User: How can a nanobody grip a surface where exposed leucines lie among acidic and polar side chains? The target is an Smr domain-containing protein from unclassified Gammaproteobacteria.

Target sequence: MKRFQERGIECLDLHGVRHHEVEEVVLDFCLSQQNFIPLKIICGNSKKMIDLCEKSLNNSEITYQMQRYGIILITKI

Starting nanobody: QVQLVESGGALVQPGGSLRLSCAASGFISTSAIMRWYRQAPGKEREWVAGMVVPTNLKSYEDSVKGRFTISRDDARNTVYLQMNSLKPEDTAVYYCNVKRGRDYWGQGTQVTVSS

Co-folded model of the target and the binder:
Amino acid sequence: MKRFQERGIECLDLHGVRHHEVEEVVLDFCLSQQNFIPLKIICGNSKKMIDLCEKSLNNSEITYQMQRYGIILITKI
Amino acid sequence: QVQLVESGGALVQPGGSLRLSCAASGFISTSAIMRWYRQAPGKEREWVAGMVVPTNLKSYEDSVKGRFTISRDDARNTVYLQMNSLKPEDTAVYYCNVKRGRDYWGQGTQVTVSS
């Protein structure tokens, strides 16, 4: 996974993250970067990756929008 | 529905330690996220530490890593913040936050680190 900034927005790219690691990686990113909302998570074109990411966010009551397929914008934690 | 009361704030010398407590009026074990924030005079409230309840994942703001520890005691419905190696820049009002369908906030407890 890669963390980077684009146009002032903190981004997490999930490419290469294993399915069993997604929850921890996503939640750690959200919590550790919550002072810099909005945050962006790039799931790619994998339905499984998108589902895992959304499940993790929903289970933790983190508010997000699907900006476009595979691109999640975190708006409130 | 959930009321939070922080305690444990005090005046302490640099290098000292404090443990903050956040007593809840409802079950915190069913919460989604527990967090500590702080607000220094003239500054915006900032996140300090957080815990995802179901997974027990803990995360910290960079300036407190290795010095602060968030924890909970479900039997006592209490969230803790153990603060070690305190610095003057840690001086702030500390707030407890619990997310359980919505955000609940305490009234804050004052921590002052001064020689």

Expert: It has to cover the greasy patch formed by the target's Leu27, Leu31 and Ile62 while leaving nearby Glu23, Glu24, Asp28 and Glu61 with water or hydrogen-bond partners. Numbering is sequential along each chain, with no antibody scheme. Every structure and binding verdict here is computed, not measured.

User: The first mutant edits the binder's CDR2, with alanine in place of Val52, serine in place of Thr55 and valine in place of Leu57. Is it or the start predicted to bind more strongly?

Expert: The mutant is predicted to be stronger and becomes the running best, carrying all three edits forward. Ala52 only grazes the target's Leu27 and Leu31, which valine rested against, but Ser55 settles onto target Glu23, and Val57 keeps leucine's contacts with Glu24, Leu27 and Asp28. Binder Ser31 and Val53 gain hydrogen bonds to target Asn59 and Ser60 respectively. Smaller side chains may let the loop sit closer, though no edit can be credited alone.

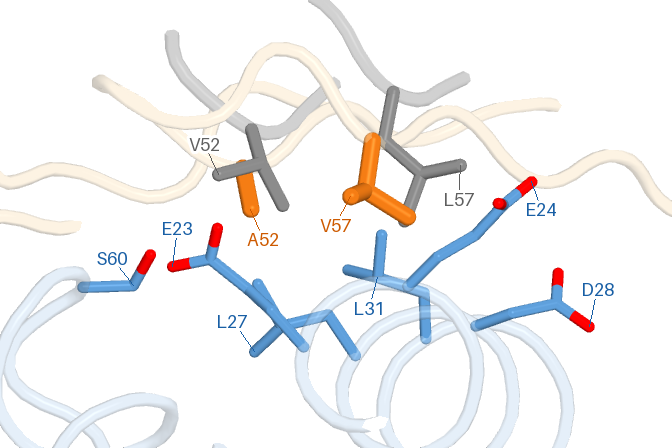
Valine in place of Leu57 and alanine in place of Val52, with old side chains gray, new ones orange and target residues, including Leu27 and Leu31, blue. In every panel, a dashed line is a polar contact in that particular model; the description keeps to bonds found in a majority of the models.

User: How do alanine in place of Gly50 and threonine in place of Val53, both in CDR2, affect the bound state?

Expert: It is predicted to be greatly destabilised, with no reliable binding arrangement. Gly50 lies just beside target Leu31, and Val53 bonds to target Ser60 through its backbone. An added methyl at 50 might crowd the leucine, but the edits cannot be separated.

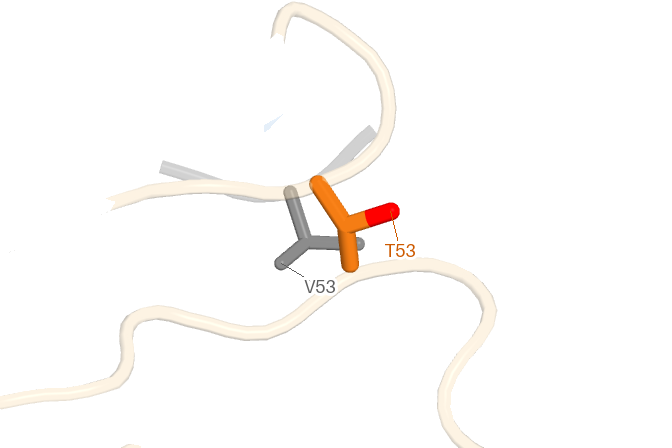
Threonine in place of Val53, laid onto the running best's pose, with no target residue near enough to draw.

User: Is predicted binding lost with isoleucine in place of Val57 and threonine in place of Ser59?

Expert: Yes, predicted binding declines sharply, and the model cannot place the binder convincingly. Both residues face the target's helix, where binder Ser59 hydrogen-bonds to Asp28 and leans on Leu31. Each edit adds only a methyl group, suggesting a closely shaped fit.

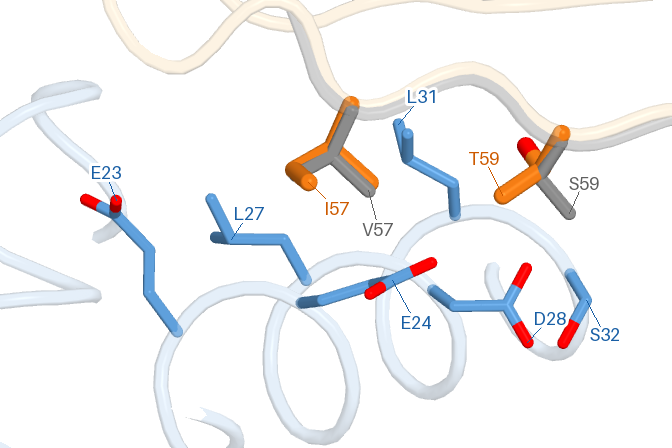
Isoleucine in place of Val57 and threonine in place of Ser59, overlaid on the running best's pose near target Leu27, Asp28 and Leu31.

User: Rank leucine in place of Ile33, aspartate in place of Ala52 and arginine in place of Ser59 against the running best.

Expert: The running best is expected to bind far more strongly; the mutant's placement is uncertain. Ile33, in CDR1, normally covers target Leu31 and Ile62. Aspartate would bring charge beside the target's leucines, and arginine may be too long to reproduce serine's bond to Asp28.

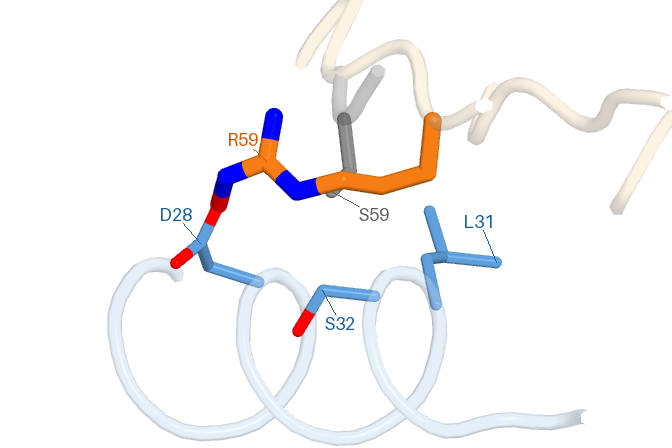
Arginine in place of Ser59, with target Asp28, Leu31 and Ser32.

User: What happens to the bound state with valine in place of Ile33, glycine in place of Ala52 and alanine in place of Ser59?

Expert: It is strongly destabilised in the prediction, which settles on no dependable complex. Trimming 33 and 52 would uncover part of the target's hydrophobic patch, and alanine lacks the hydroxyl that bonds to Asp28. Any of these could contribute.

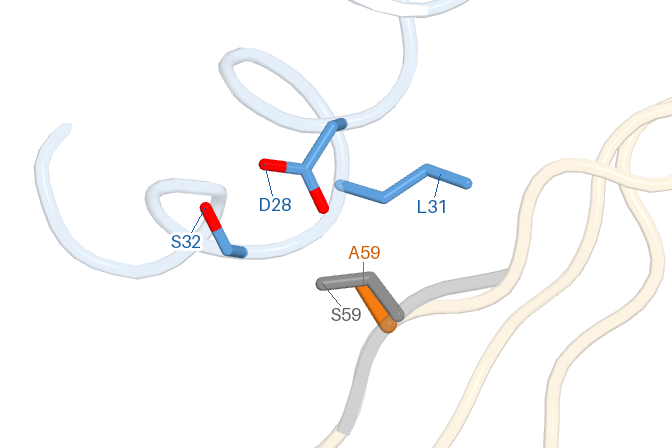
Alanine in place of Ser59, beside target Asp28, Leu31 and Ser32.

User: Does modelled binding suffer with arginine in place of Pro54 in CDR2 and tyrosine in place of Arg100 in CDR3?

Expert: No, predicted binding improves, and both edits join the running best. Arg54 lies against target Asn59 as proline did, and Tyr100, like arginine, only brushes target Glu61. Elsewhere, binder Ser31 switches its hydrogen bond from Asn59 to Glu61, Ile33 reaches target Ser60, and binder Ser59 nestles against Asp28, while Val53 loses its bond. Removing proline may let the loop resettle, but the edited residues' own contacts do not explain the gain.

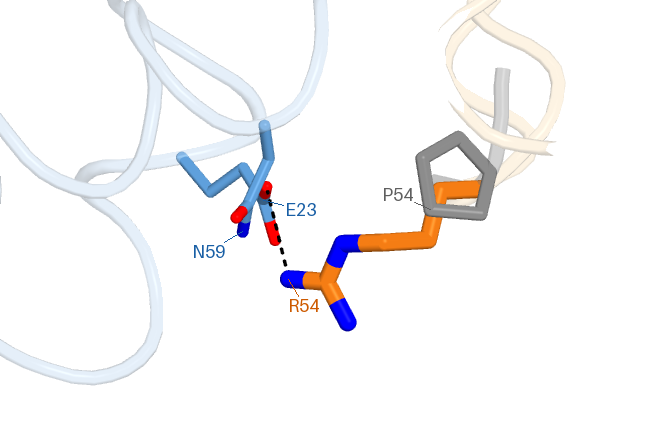
Arginine in place of Pro54, with target Glu23 and Asn59.

User: Which is predicted to bind more strongly, the running best or a mutant with leucine in place of Ser31, glycine in place of Arg35 and glycine in place of Lys99?

Expert: The running best, by a wide predicted margin, and the mutant has no trustworthy pose. Binder Ser31 hydrogen-bonds to target Glu61, Arg35 to Gln34, and Lys99 to the Glu61 backbone while touching Ile77. The replacement side chains can make none of these bonds, which plausibly loosens the hold on the target's loops.

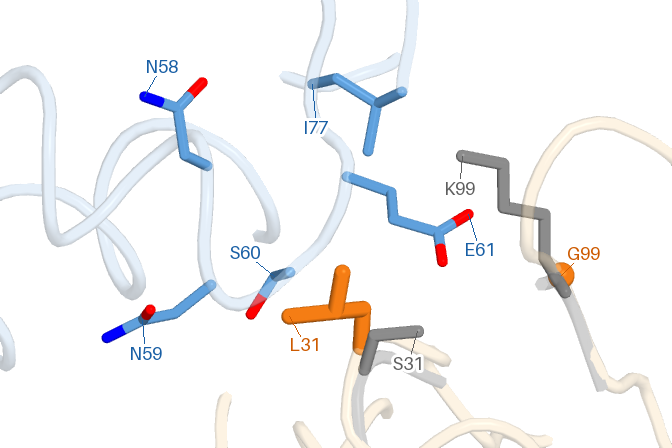
Leucine in place of Ser31 and glycine in place of Lys99, set on the running best's pose near target Glu61 and Ile77.

User: How would you characterise the bound state with tyrosine in place of Ser55, threonine in place of Tyr100 and leucine in place of Gly101?

Expert: It is predicted to be destabilised. Tyr55 reaches beyond target Glu23 to Leu27, Ser56 and Asn59, hydrogen-bonding to the last. Leu101 keeps glycine's backbone bond to target Glu61 and adds side-chain contact, while Thr100 stays marginal. Binder Ser59 loses a bond it had acquired to the target's Ser32 backbone, but the contacts, mostly gains, offer no clear explanation.

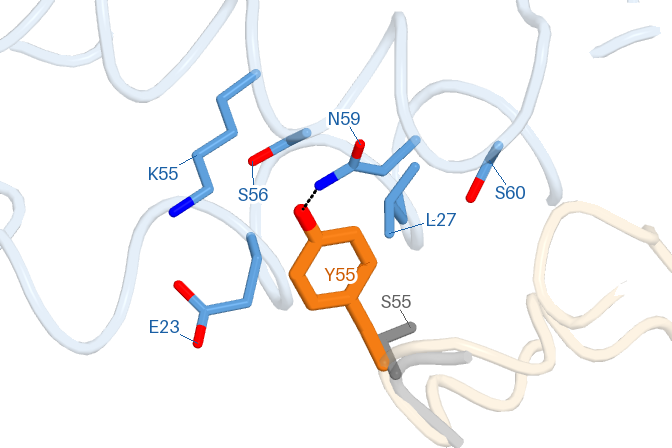
Tyrosine in place of Ser55, among target Glu23, Leu27, Ser56 and Asn59.

User: Is computed binding lost with leucine in place of Ile33 and arginine in place of Lys99?

Expert: No, it is predicted to stay about the same, so the running best stands. Leu33 keeps target Leu31 but lets go of Ser60 and Ile62. Arg99 retains lysine's contacts and adds a bond to the target's Ser60 backbone, perhaps offsetting that loss. Binder Ser59's bond to Ser32 disappears here too, so it seems dispensable.

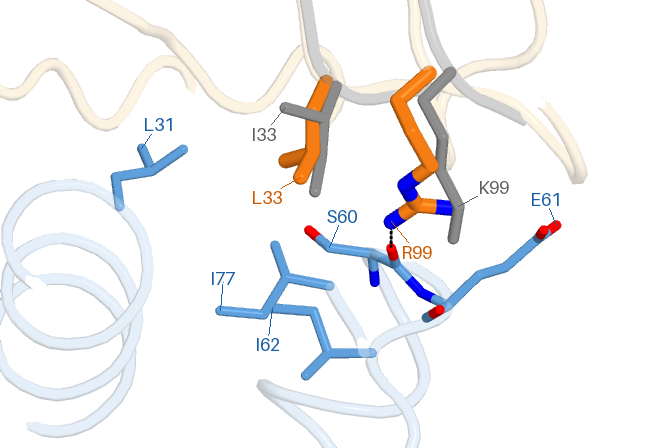
Arginine in place of Lys99 and leucine in place of Ile33, with target Leu31, Ser60, Glu61 and Ile62.

User: How does a mutant with alanine in place of Val57, threonine in place of Ser59 and histidine in place of Tyr100 rank?

Expert: The running best is computed to bind much more strongly. Ala57 touches only target Glu24, giving up Leu27 and Asp28. Thr59 meets those two, but loses serine's hydrogen bonds and its contact with Leu31. His100 gains a bond to target Glu61, apparently too little to repay the losses along the helix.

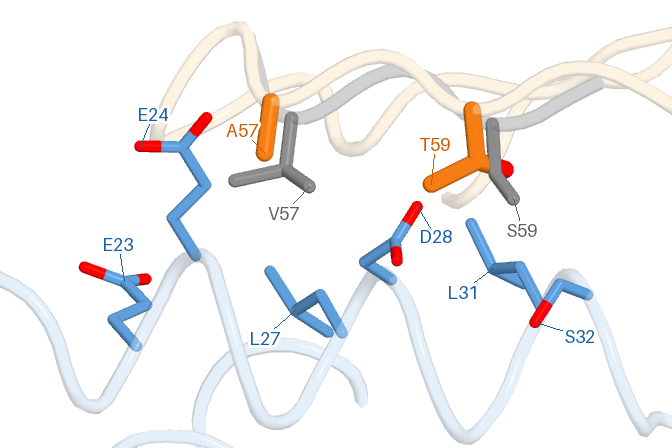
Threonine in place of Ser59 and alanine in place of Val57, facing target Glu24, Leu27, Asp28 and Leu31.

User: What do phenylalanine in place of Ile33, glycine in place of Arg35 and leucine in place of Ser59 do to the bound state?

Expert: They destabilise it in the model, and the binder shifts. Phe33 adds target Leu27 to isoleucine's contacts, and Leu59 spreads along the helix from Glu24 to Leu31. However, the edited positions lose their hydrogen bonds to target Gln34, Asp28 and Ser32. Extra hydrophobic contact seems a poor exchange for them.

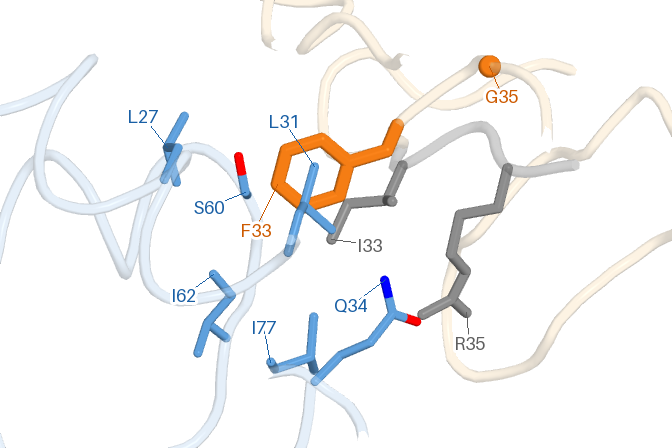
Phenylalanine in place of Ile33 and glycine in place of Arg35, with target Leu27, Leu31, Gln34 and Ile62.

User: Is binding expected to fall with valine in place of Ala52, asparagine in place of Arg54 and arginine in place of Ser55?

Expert: Yes, it is predicted to decline. Val52 regains target Leu27 and Arg55 forms a salt bridge with Glu23, but Asn54 loses target Asn59. Elsewhere, binder Ser31 leaves Glu61, and framework Trp47 comes off target Leu31. The salt bridge, probably exposed to water, may be worth less than these contacts.

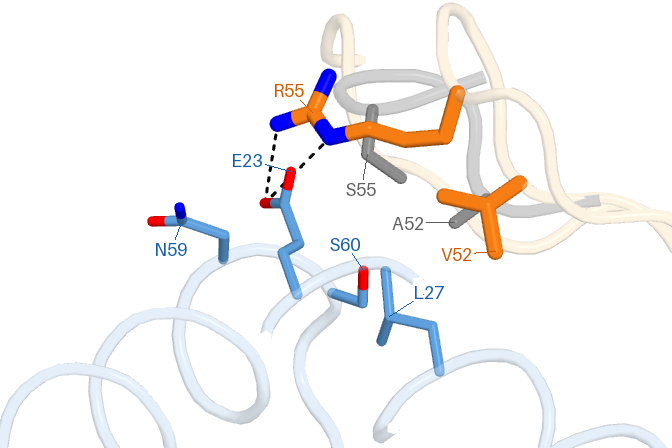
Arginine in place of Ser55 and valine in place of Ala52, near target Glu23 and Leu27.

User: Rank histidine in place of Ser31 and arginine in place of Ser59 against the running best.

Expert: The running best looks far stronger in the prediction, and the mutant finds no credible docking position. These two binder serines hydrogen-bond to target Glu61 and Asp28 respectively. Both replacements could in principle bond to a carboxylate, so their size is the likelier problem.

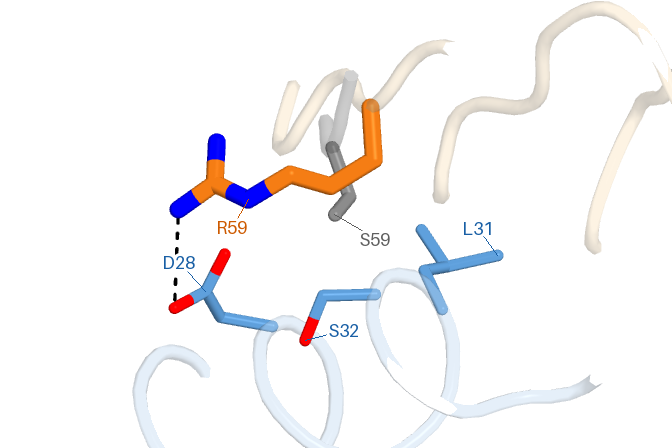
Arginine in place of Ser59, shown with target Asp28, Leu31 and Ser32.

User: How does the bound state respond to proline in place of Ala52 and asparagine in place of Ser59?

Expert: The predicted destabilisation is large, leaving the complex poorly defined. Ala52 makes only glancing contact, but proline could distort the CDR2 backbone. Asparagine, though polar, may not fit where serine sits against target Asp28 and Leu31.

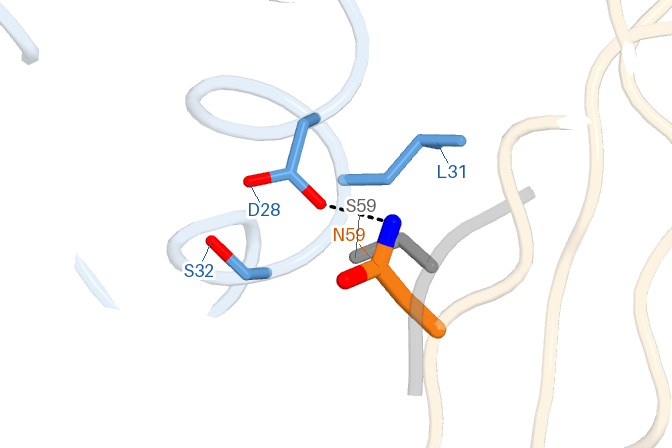
Asparagine in place of Ser59, next to target Asp28, Leu31 and Ser32.

User: Is predicted binding lost with isoleucine in place of Ser31, methionine in place of Arg54 and threonine in place of Ser59?

Expert: Yes, modelled binding weakens. Met54 still lies against target Asn59, but Ile31 makes no lasting contact, and binder Lys99 also loses its bond to Glu61. Thr59 touches target Asp28 and Leu31 without hydrogen-bonding, perhaps because its methyl group turns the hydroxyl away.

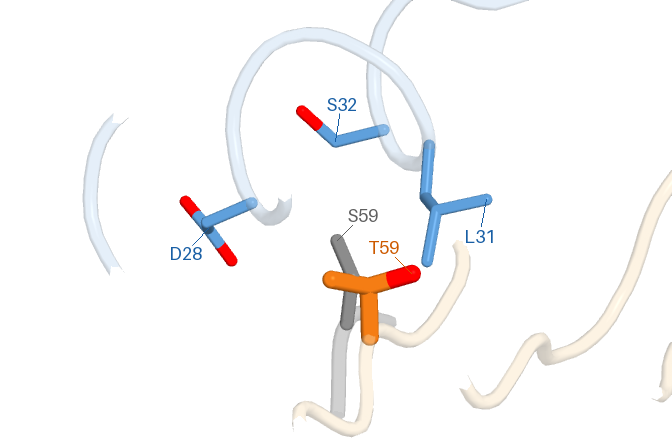
Threonine in place of Ser59, with target Asp28, Leu31 and Ser32.

User: Which is expected to be stronger, the running best or a mutant with leucine in place of Ile33 and threonine in place of Ser55?

Expert: The running best is predicted to be far stronger. Leu33 again loses target Ser60 and Ile62, this time without Arg99 as possible compensation. Thr55 keeps target Glu23 and adds Leu27, while binder Ser59 fits less snugly against Asp28. These modest changes do not fully explain so large a drop.

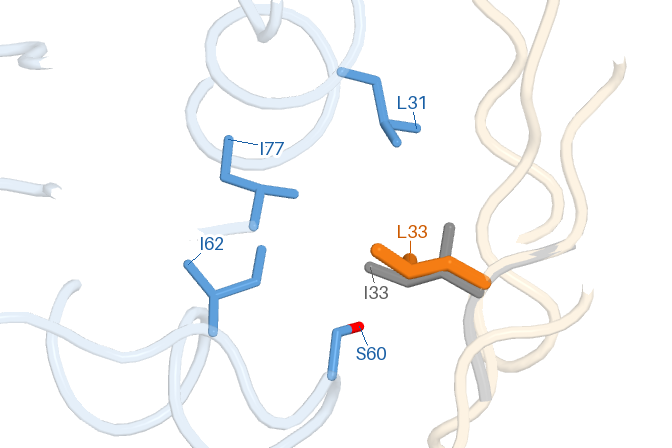
Leucine in place of Ile33, with target Leu31, Ser60, Ile62 and Ile77.

User: Which design is best overall?

Expert: The one carrying Ala52, Arg54, Ser55, Val57 and Tyr100. It is predicted to bind far better than the start, with a confidently modelled interface.

Final sequence: QVQLVESGGALVQPGGSLRLSCAASGFISTSAIMRWYRQAPGKEREWVAGMAVRSNVKSYEDSVKGRFTISRDDARNTVYLQMNSLKPEDTAVYYCNVKYGRDYWGQGTQVTVSS

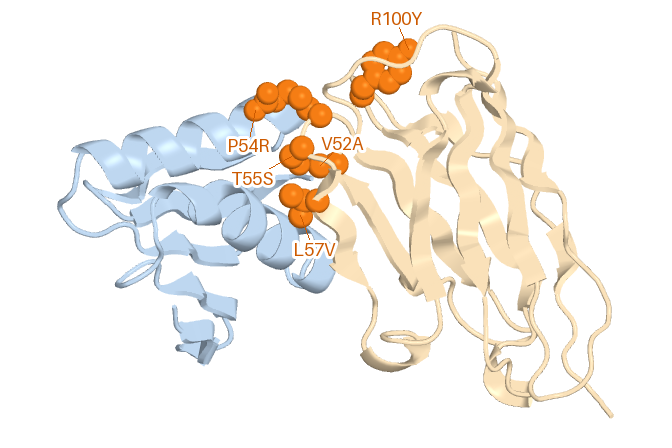
The final complex, with the target pale blue, the binder pale orange and side chains that differ from the start as orange spheres.

User: What does this target want from a binder?

Expert: The predictions favor a close hydrophobic fit bordered by hydrogen bonds. The binder's Ile33 and Trp47 cover target Leu31, with Ile33 also reaching Ile62, and medium-sized Val57 rests on Leu27. Small residues suit 52 and 55, while Arg54 lies against target Asn59.

Binder Ser59 supplies a compact hydroxyl for Asp28; every mutant replacing it is predicted to bind worse, though always with other edits present. Binder Ser31, Lys99 and the Gly101 backbone hold target Glu61, and Arg35 and Tyr37 bond to Gln34. Position 99 appears to accept either long, basic side chain.

The predictions disfavor removing those hydrogen-bond donors, enlarging either contact serine, shortening Val57, or adding bulk merely to touch more of the target. Since the edits all come in groups, these preferences remain inferences.